User: The target is a bacterial phosphoenolpyruvate--glycerone phosphotransferase, or one domain of it: MSNSFKATAGGDMVRSVIKTIQANKEYLSEIDGLIGDGDHGINMNKGFTMTEERLRSETDIPLAKALKTLGRVLLMEIGGSMGPLYGTFFIEMSKQCDGKDEIDATTFASMLKAAIAGINSLGNAKVGDKTLMDTLIPAQEAFNVALEDDKPFAEALNDLKAAAEAGKESTRDLVAKIGRASRLGERSRGVLDAGATSCNLILQSMADSMLGLLA

The starting design is a 64-residue minibinder: GISPENRRKYRRAVMHVFRLFGSSDEVVRKLTEFLVAYHGVEPDDAKEIVAEGREAYLAEVAAQ

Co-folded model of the target and the binder:
């Protein structure tokens, strides 16, 4: 197993994330429709598909450029709360890998840290509030703990995947504290958070792509 | 109503997005939608906060 991968594989990683979101658009809108507007999957699919089109003619796209393109498109194409949240998520990650020829575990840790700090600038959501942060924060914590324990990049990615999945699942029994769903109170309980679910899909796809590149 | 503390938080969020994405009319509209959807801000208040943030952002850029 390698401990880094070339930044020029970033376009293919982002394309894999795009395919994952496209494949789950109906599921994400179904979940969102139970306690929200019912358009999260539709909006995500639109933004990710537009990014796919913009990246189609380019080969060996650096990860930073692919993430920047995605983040800018998502801000513009996703309405409500998720456009600024995901736009910021991807732009902050792009900034941390910009100018790097190789992406190692330390770089990816910096990307996750910057994404969380950026989202915290927008809303200060905590674990337990029933948002994408219920997926992202535990995932980042598991990745950091694995690195502190001197695990290889690939093992840290597997720890991240397990924590992201558990974080998403933990939202099922939460009452929404933020966003439109918070108006429902107890009626928001019993359904997965759509943002936590899409965040898990994104993190799983990124991790799977990186695991393939490290193999 | 918006508490003074929350108004400061919303202003910081708006400035953060402007620093990342610029302050075009499209970004202004997206930020206004964000304050309403995520923070439950009344639409007219959201427009005011975003407009004030745009003013501050443009002054910040002009000072550089």
């Amino acid at each position: 197993m390698s401990n880094s991968f070339k930044a020029t594989a970033g376009g293919d990683m982002v394309r894999s994330v795009i395919k994952t979101i496209q494949a789950n658009k109906e599921y994400l809108s179904e979940i969102d429709g139970l306690i929200g507007d019912g358009d999260h999957g539709i909006n995500m699919n639109k933004g990710f598909t537009m990014t796919e089109e913009r990246l189609r003619s380019e080969t060996d796209i650096p990860l930073a450029k692919a993430l920047k393109t995605l983040g800018r498109v998502l801000l513009m194409e996703i309405g409500g709360s998720m456009g600024p949240l995901y736009g910021t998520f991807f732009i902050e990650m792009s900034k941390q890998c910009d100018g790097k020829d190789e992406i190692d575990a330390t770089t990816f840790a910096s990307m996750l840290k910057a994404a969380i700090a950026g989202i915290n600038s927008l809303g200060n959501a905590k674990v337990g509030d029933k948002t994408l942060m219920d997926t992202l924060i535990p995932a980042q914590e598991a990745f950091n703990v694995a690195l502190e324990d001197d695990k290889p990049f690939a093992e840290a990615l597997n720890d991240l995947k397990a924590a992201a999945e558990a974080g998403k699942e933990s939202t099922r029994d939460l009452v929404a504290k933020i966003g439109r769903a918070s108006r429902l109170g107890e009626r928001s309980r019993g359904v997965l958070d759509a943002g936590a679910t899409s965040c898990n899909l994104i993190l799983q796809s990124m991790a799977d792509s990186m695991l393939g590149l490290l193999a | 109503g918006i508490s003074p503390e929350n108004r400061r938080k919303y202003r910081r969020a708006v400035m953060h997005v402007f620093r990342l994405f610029g302050s075009s009319d499209e970004v202004v509209r997206k930020l206004t939608e964000f304050l309403v959807a995520y923070h439950g801000v009344e639409p007219d208040d959201a427009k005011e906060i975003v407009a004030e943030g745009r003013e501050a952002y443009l002054a910040e850029v002009a000072a550089q």

Where do they meet?

Reply: The site is largely helical and includes the target's L75, M76, L85, I91 and L122, with loops around G80 and I178. Binder helix 1 presents A13, H16, L20 and F21, while helix 2 presents E26, V27, K30, F34, A37, Y38 and H39. Residues numbered above 64 are always the target's.

Every structure and binding effect here is computed, not measured. Each candidate is made from, and compared with, the best design so far, called the template.

User: E48, in binder helix 3, has no lasting contact with the target. What does E48A do?

Reply: Computed binding goes up, and this candidate becomes the template. The alanine makes no lasting contact either, so the interface doesn't explain the gain.

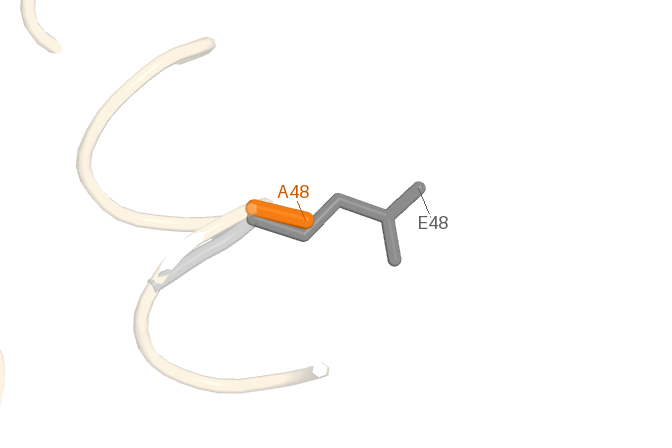
E48A is shown with the old side chain gray and the new one orange; target residues, blue in close-ups, are too distant to appear. Each close-up shows one of several predicted models, with close polar atoms joined by dashes; some don't hold up in repeat predictions, and the text doesn't count them.

User: F34, in helix 2, rests against the target's S81, P84, L85 and L122. What about F34I?

Reply: Predicted binding is far weaker, so F34 stays. The binder can no longer be placed reliably on the target. A shorter, branched side chain probably cannot fill the space the ring occupies.

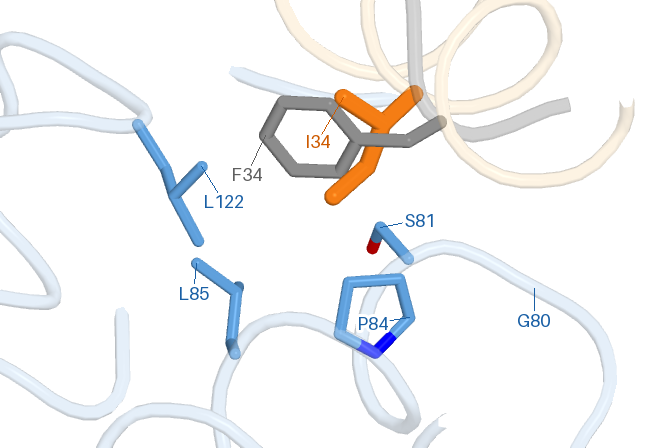
F34I is shown with target residues S81, P84, L85 and L122.

User: V27, on the same helix, touches the target's L75. How does V27T fare?

Reply: Computed binding drops sharply, and the template keeps valine. Threonine only grazes L75 and M76, and the binder's F21 loses contact with T88. The two side chains are similar in shape, so the likely cost is a hydroxyl placed against a nonpolar patch.

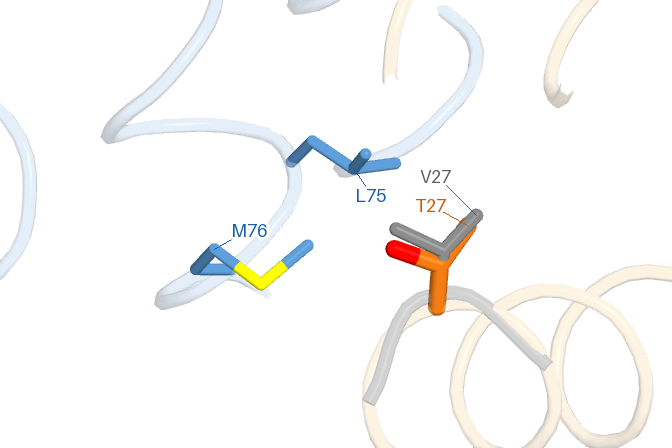
V27T appears beside target residues L75 and M76.

User: H16, in helix 1, hydrogen-bonds to the target's E92 and touches S121. What happens with H16L?

Reply: The mutation is predicted to diminish binding and is set aside. Leucine meets G118 and L122 but cannot bond to E92, while the binder's L20 loses E92 and F21 loses T88. Nonpolar contact apparently doesn't replace the polar link.

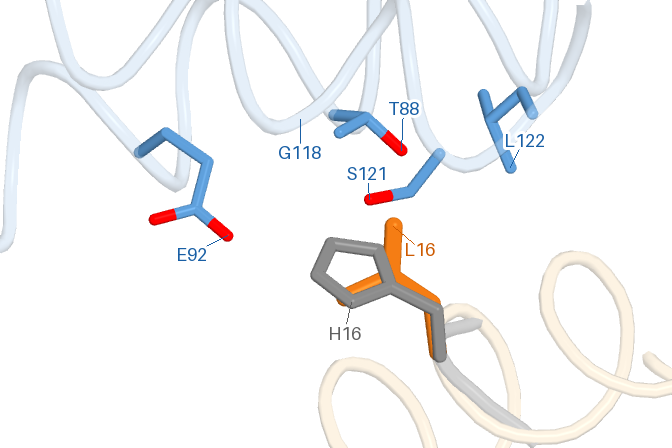
H16L is shown with target residues E92, G118, S121 and L122.

User: H39, in helix 2, hydrogen-bonds to the backbone of the target's L122. What if H39L is paired with H16T, at the position facing E92 and S121?

Reply: Predicted binding is much weaker, and neither mutation is kept. No dependable bound arrangement emerges. Removing both histidines' hydrogen bonds may be responsible, though their shares cannot be separated.

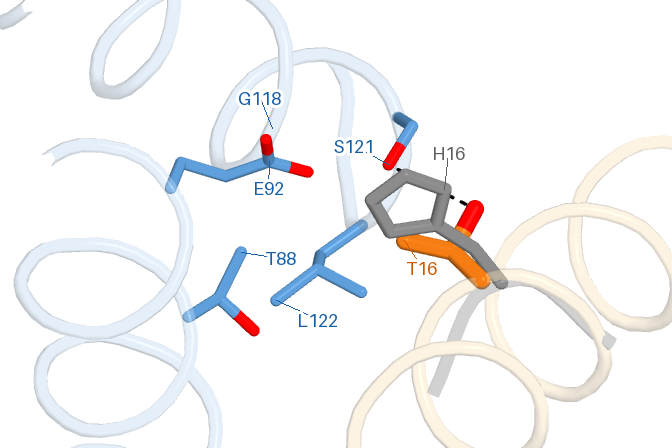
H16T is drawn with target residues E92, S121 and L122.

User: F21, in helix 1, lies against the target's R72, L75, G87, T88 and I91. How about F21L together with F34W, at the ring beside P84 and L85?

Reply: Computed binding falls a long way, leaving the template as it is. L21 touches R72, L75 and M76. W34 hydrogen-bonds to the S81 backbone and retains P84 and L122, but loses L85. The binder's L20, V27 and A37 also lose contacts, and its E26 approaches the target's similarly charged E77. The larger ring may shift the binder, but neither mutation is tested alone.

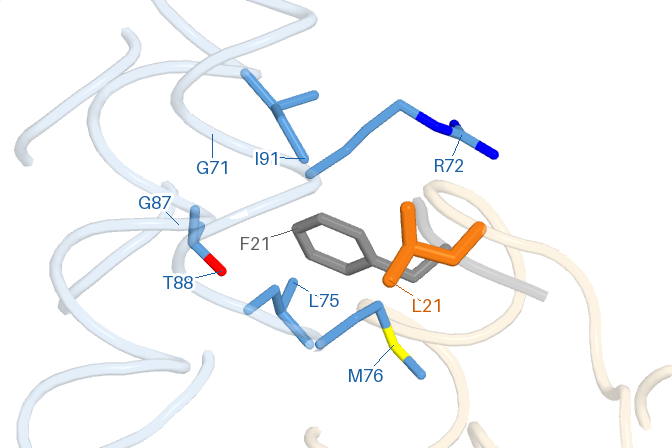
F21L appears among target residues R72, L75, M76, T88 and I91.

User: A13, in helix 1, touches the target's L122. What does A13K do?

Reply: Predicted binding is about the same, so alanine remains. Lysine keeps L122 and hydrogen-bonds to the S121 backbone. The binder's H16 also bonds to S121, and H39 reaches G123. These additions may only offset the cost of restraining a flexible, charged side chain.

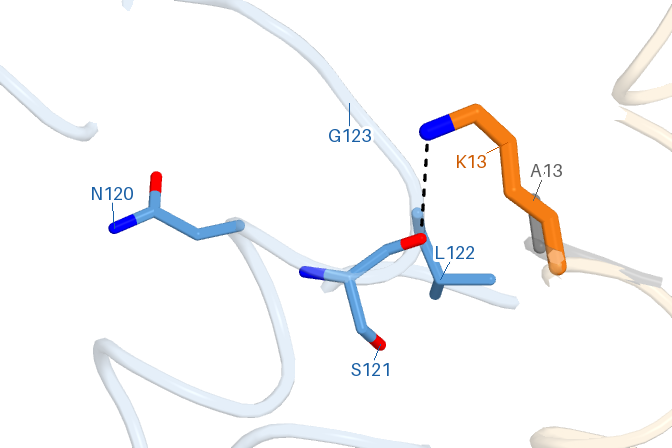
A13K is shown with target residues N120, S121, L122 and G123.

User: Y38, in helix 2, sits against the target's S81, L85 and I178. And Y38I?

Reply: It is predicted to diminish binding greatly, and Y38 stays. The candidate has no trustworthy placement on the target. Tyrosine's long, flat side chain probably bridges the helix and the I178 loop in a way isoleucine cannot.

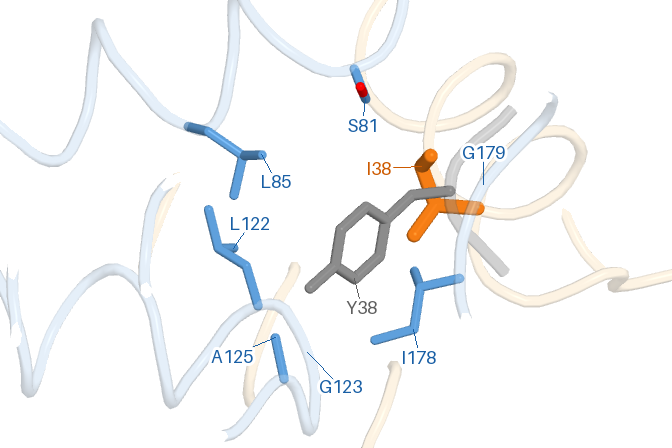
Y38I is drawn with target residues S81, L85, I178 and G179.

User: Back at A13, next to the target's L122, what about A13L?

Reply: Computed binding goes down steeply, so the mutation is dropped. Leucine still touches L122, and the binder's H16 gains a hydrogen bond to S121, but L20 and F21 both lose T88. Since lysine is tolerated, the trouble may be branched bulk nudging helix 1, rather than length.

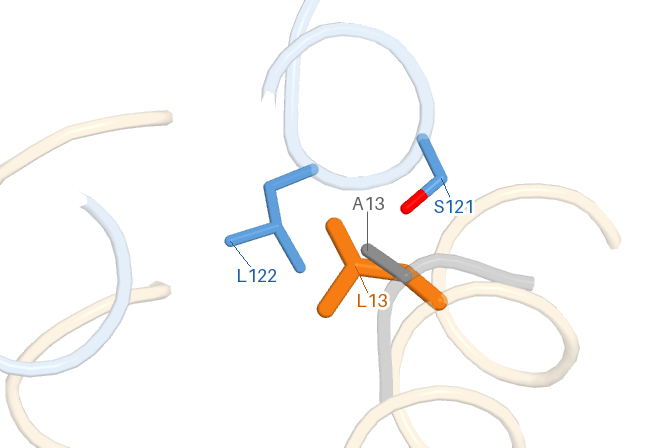
A13L appears beside target residues S121 and L122.

User: E5, early in helix 1, makes no persistent target contact. What comes of E5A?

Reply: Predicted binding is stronger, and E5A joins E48A in the template. No new target contact accounts for this. Alanine may favor the helix, or removing a negative charge here may help.

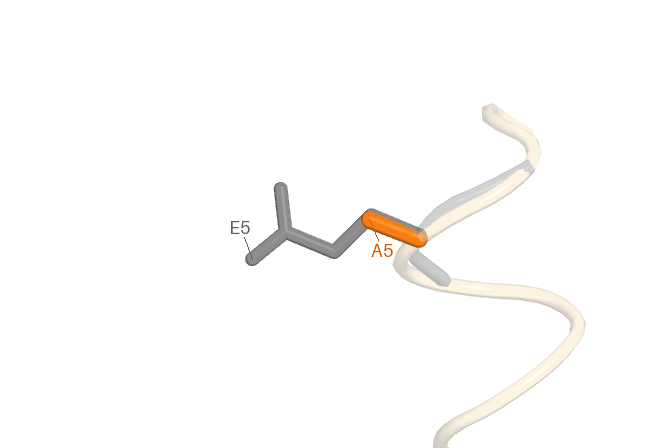
E5A is shown with no target residue near enough to draw.

User: Neither T32 in helix 2 nor E52 in helix 3 consistently touches the target. What about T32E with E52L?

Reply: The pair is predicted to boost binding, and both enter the template. Neither new side chain engages the target. However, the binder's A13 gains a backbone-to-backbone hydrogen bond with S121, H16 meets L122, and Y38 gains a backbone hydrogen bond to S81. This suggests an indirect change in how the helices sit, which cannot be credited to either mutation alone.

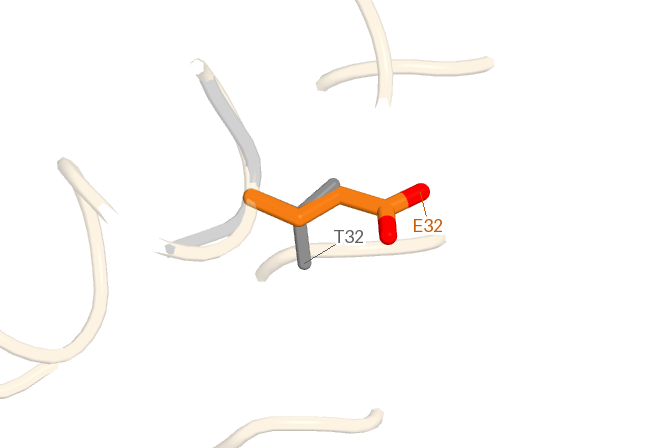
T32E is shown with no target residue in drawing range.

User: What if F21, spanning the target's R72, L75, G87, T88 and I91, is shortened by F21V?

Reply: Computed binding hardly changes, and the template keeps F21. Valine reaches only R72 and L75. The binder's V17 picks up L75 and K30 picks up E77 and I78, while L20 loses E92, V27 loses L75, and K30 loses its hydrogen bond to M76. The rearranged contacts may compensate for the missing ring.

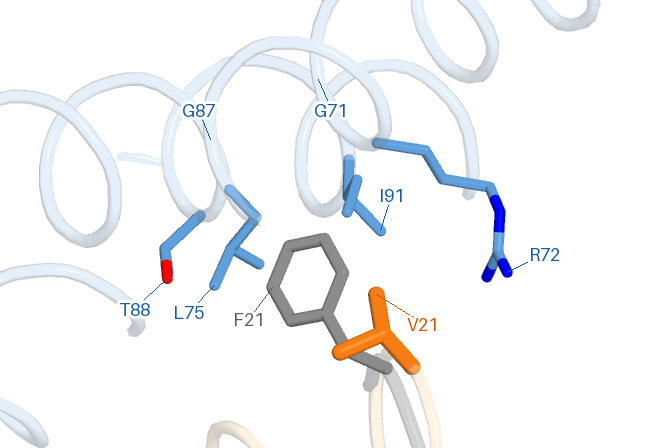
F21V is drawn with target residues R72, L75, G87, T88 and I91.

User: How does F34N fare, replacing the ring against the target's S81, P84, L85 and L122?

Reply: Predicted binding is far weaker, so F34 is retained. No reliable complex emerges. Asparagine is small and polar, which probably suits this mostly nonpolar hollow poorly.

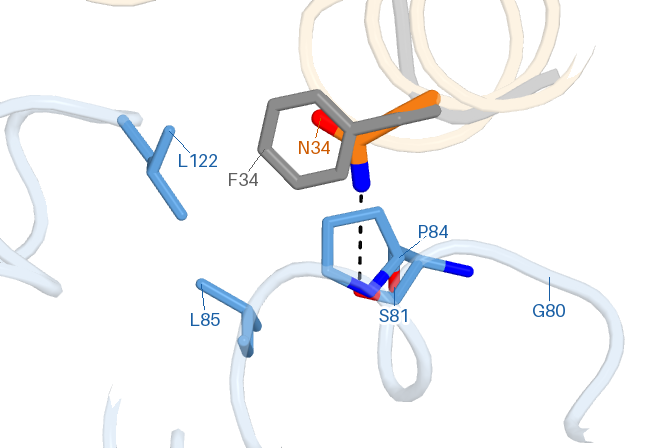
F34N appears among target residues S81, P84, L85 and L122.

User: R12, in helix 1, brushes the target's S121, and A37, in helix 2, touches G80. What do R12K and A37D do together?

Reply: Computed binding stays roughly level, and neither is carried forward. K12 settles against S121, D37 keeps G80 and forms a salt bridge with R180, and the binder's E33 hydrogen-bonds to the G80 backbone. Charged groups give up favorable interactions with water when they pair, which may cancel the benefit.

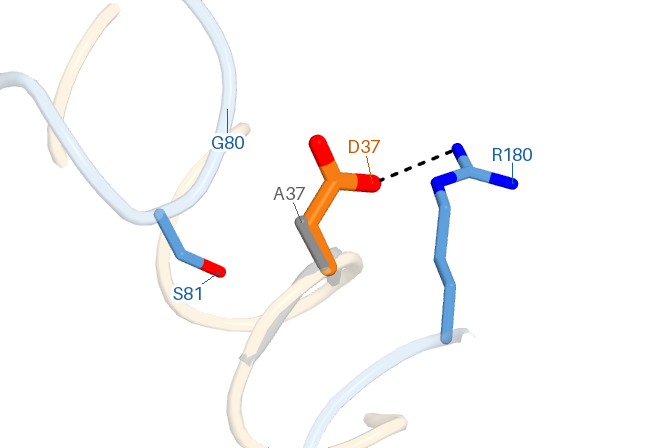
A37D is shown with target residues G80, S81 and R180.

User: E26, in helix 2, leans on the target's M76. What about E26V?

Reply: Predicted binding is essentially unchanged, so E26 stays. Valine also touches M76, while the binder's K30 trades its hydrogen bond to the M76 backbone for contact with I78. The charge at position 26 seems to matter little.

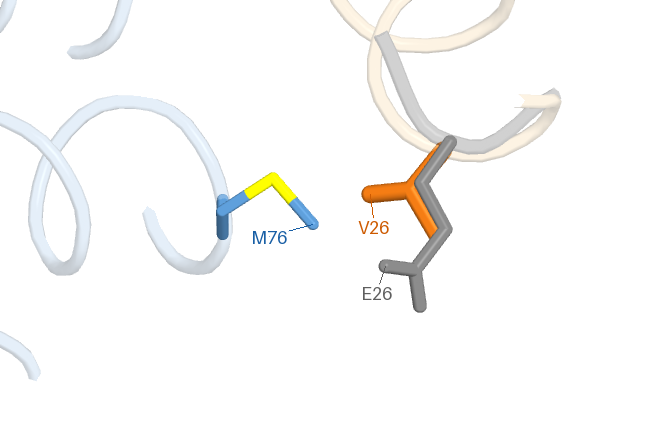
E26V appears beside target residue M76.

User: A13 now has a backbone hydrogen bond with the target's S121 as well as its L122 contact. What does A13H do?

Reply: Computed binding goes down a great deal, and alanine remains. Histidine touches S121 and L122 and hydrogen-bonds to their backbones, but the binder's H16 loses G118 and L122, and V17 loses L122. Like leucine, the ring may crowd its surroundings where slender lysine can bend away.

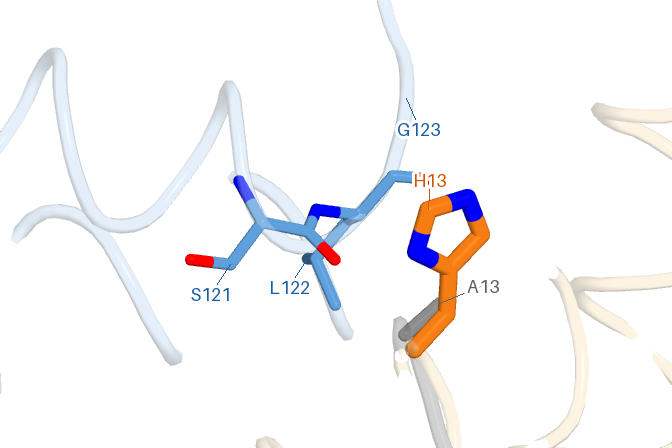
A13H is drawn with target residues S121, L122 and G123.

User: H16 bonds to the target's E92 and touches G118, S121 and L122, while F34 meets S81, P84, L85 and L122. How about H16N with F34H?

Reply: Together they are predicted to diminish binding severely, and neither is kept. N16 touches and hydrogen-bonds to S121 alone. H34 bonds to the S81 backbone and retains P84 and L85, but loses L122. The binder's A13 and Y38 lose their backbone bonds to S121 and S81, respectively. Losing E92 and uncovering L122 could both contribute.

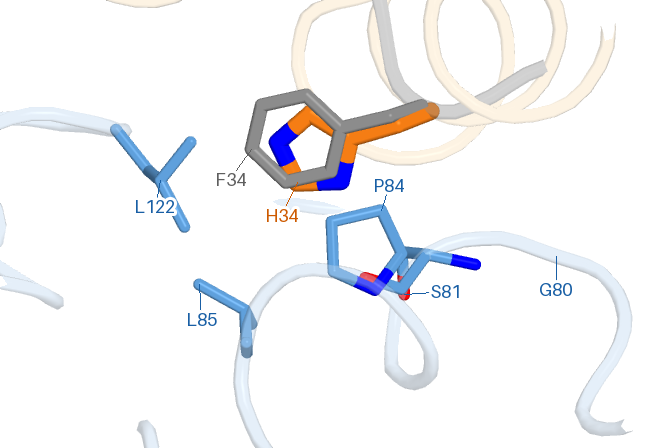
F34H is shown with target residues S81, P84, L85 and L122.

User: K30, in helix 2, lies across the target's L75 and M76 and hydrogen-bonds to the M76 backbone. What happens with K30Y?

Reply: Predicted binding is much weaker, so lysine stays. Tyrosine preserves the M76 contact and bond but loses L75. The binder's V17 also loses L122, F21 loses T88, and Y38 loses its backbone bond to S81. The rigid ring may disturb how both helices sit.

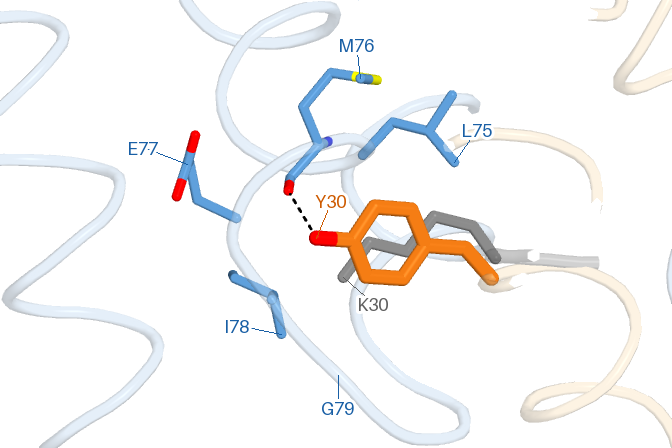
K30Y appears with target residues L75, M76, E77 and I78.

User: Which design is best overall?

Reply: It is the template carrying E5A, T32E, E48A and E52L: GISPANRRKYRRAVMHVFRLFGSSDEVVRKLEEFLVAYHGVEPDDAKAIVALGREAYLAEVAAQ

Its predicted binding is far stronger than the starting design's, and its interface is modelled with confidence, although none of these mutated residues holds a lasting target contact.

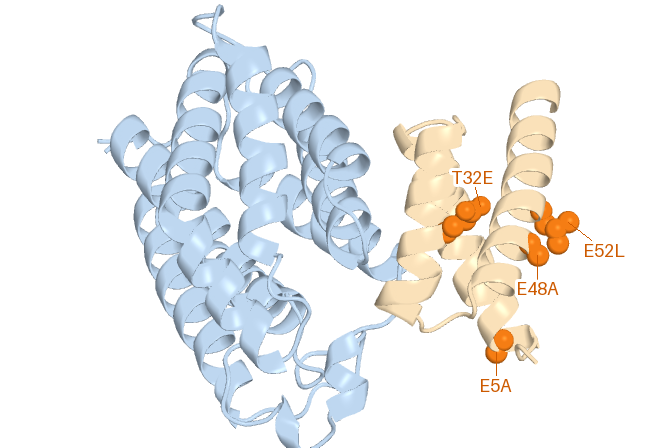
The final complex shows the target in pale blue and the binder in pale orange, with side chains that differ from the start as orange spheres.

User: What does this target want from a binder?

Reply: The predictions favor aromatic F34 and Y38 on the binder, covering the target's S81 and L85 and reaching L122 and I178. They also favor nonpolar V27 and flexible K30 against the target's L75, H16 bonding to E92, and a small A13 beside L122, where lysine is tolerated. L20 and H39 contribute modelled contacts but are not tested alone.

Binder positions 21 and 26 each accept valine, and extra hydrogen bonds or a salt bridge need not raise computed binding. The predicted gains come from positions outside the contact surface.

The predictions argue against isoleucine or asparagine at 34, isoleucine at 38, threonine at 27, tyrosine at 30, leucine at 16, and branched or ring-shaped bulk at 13.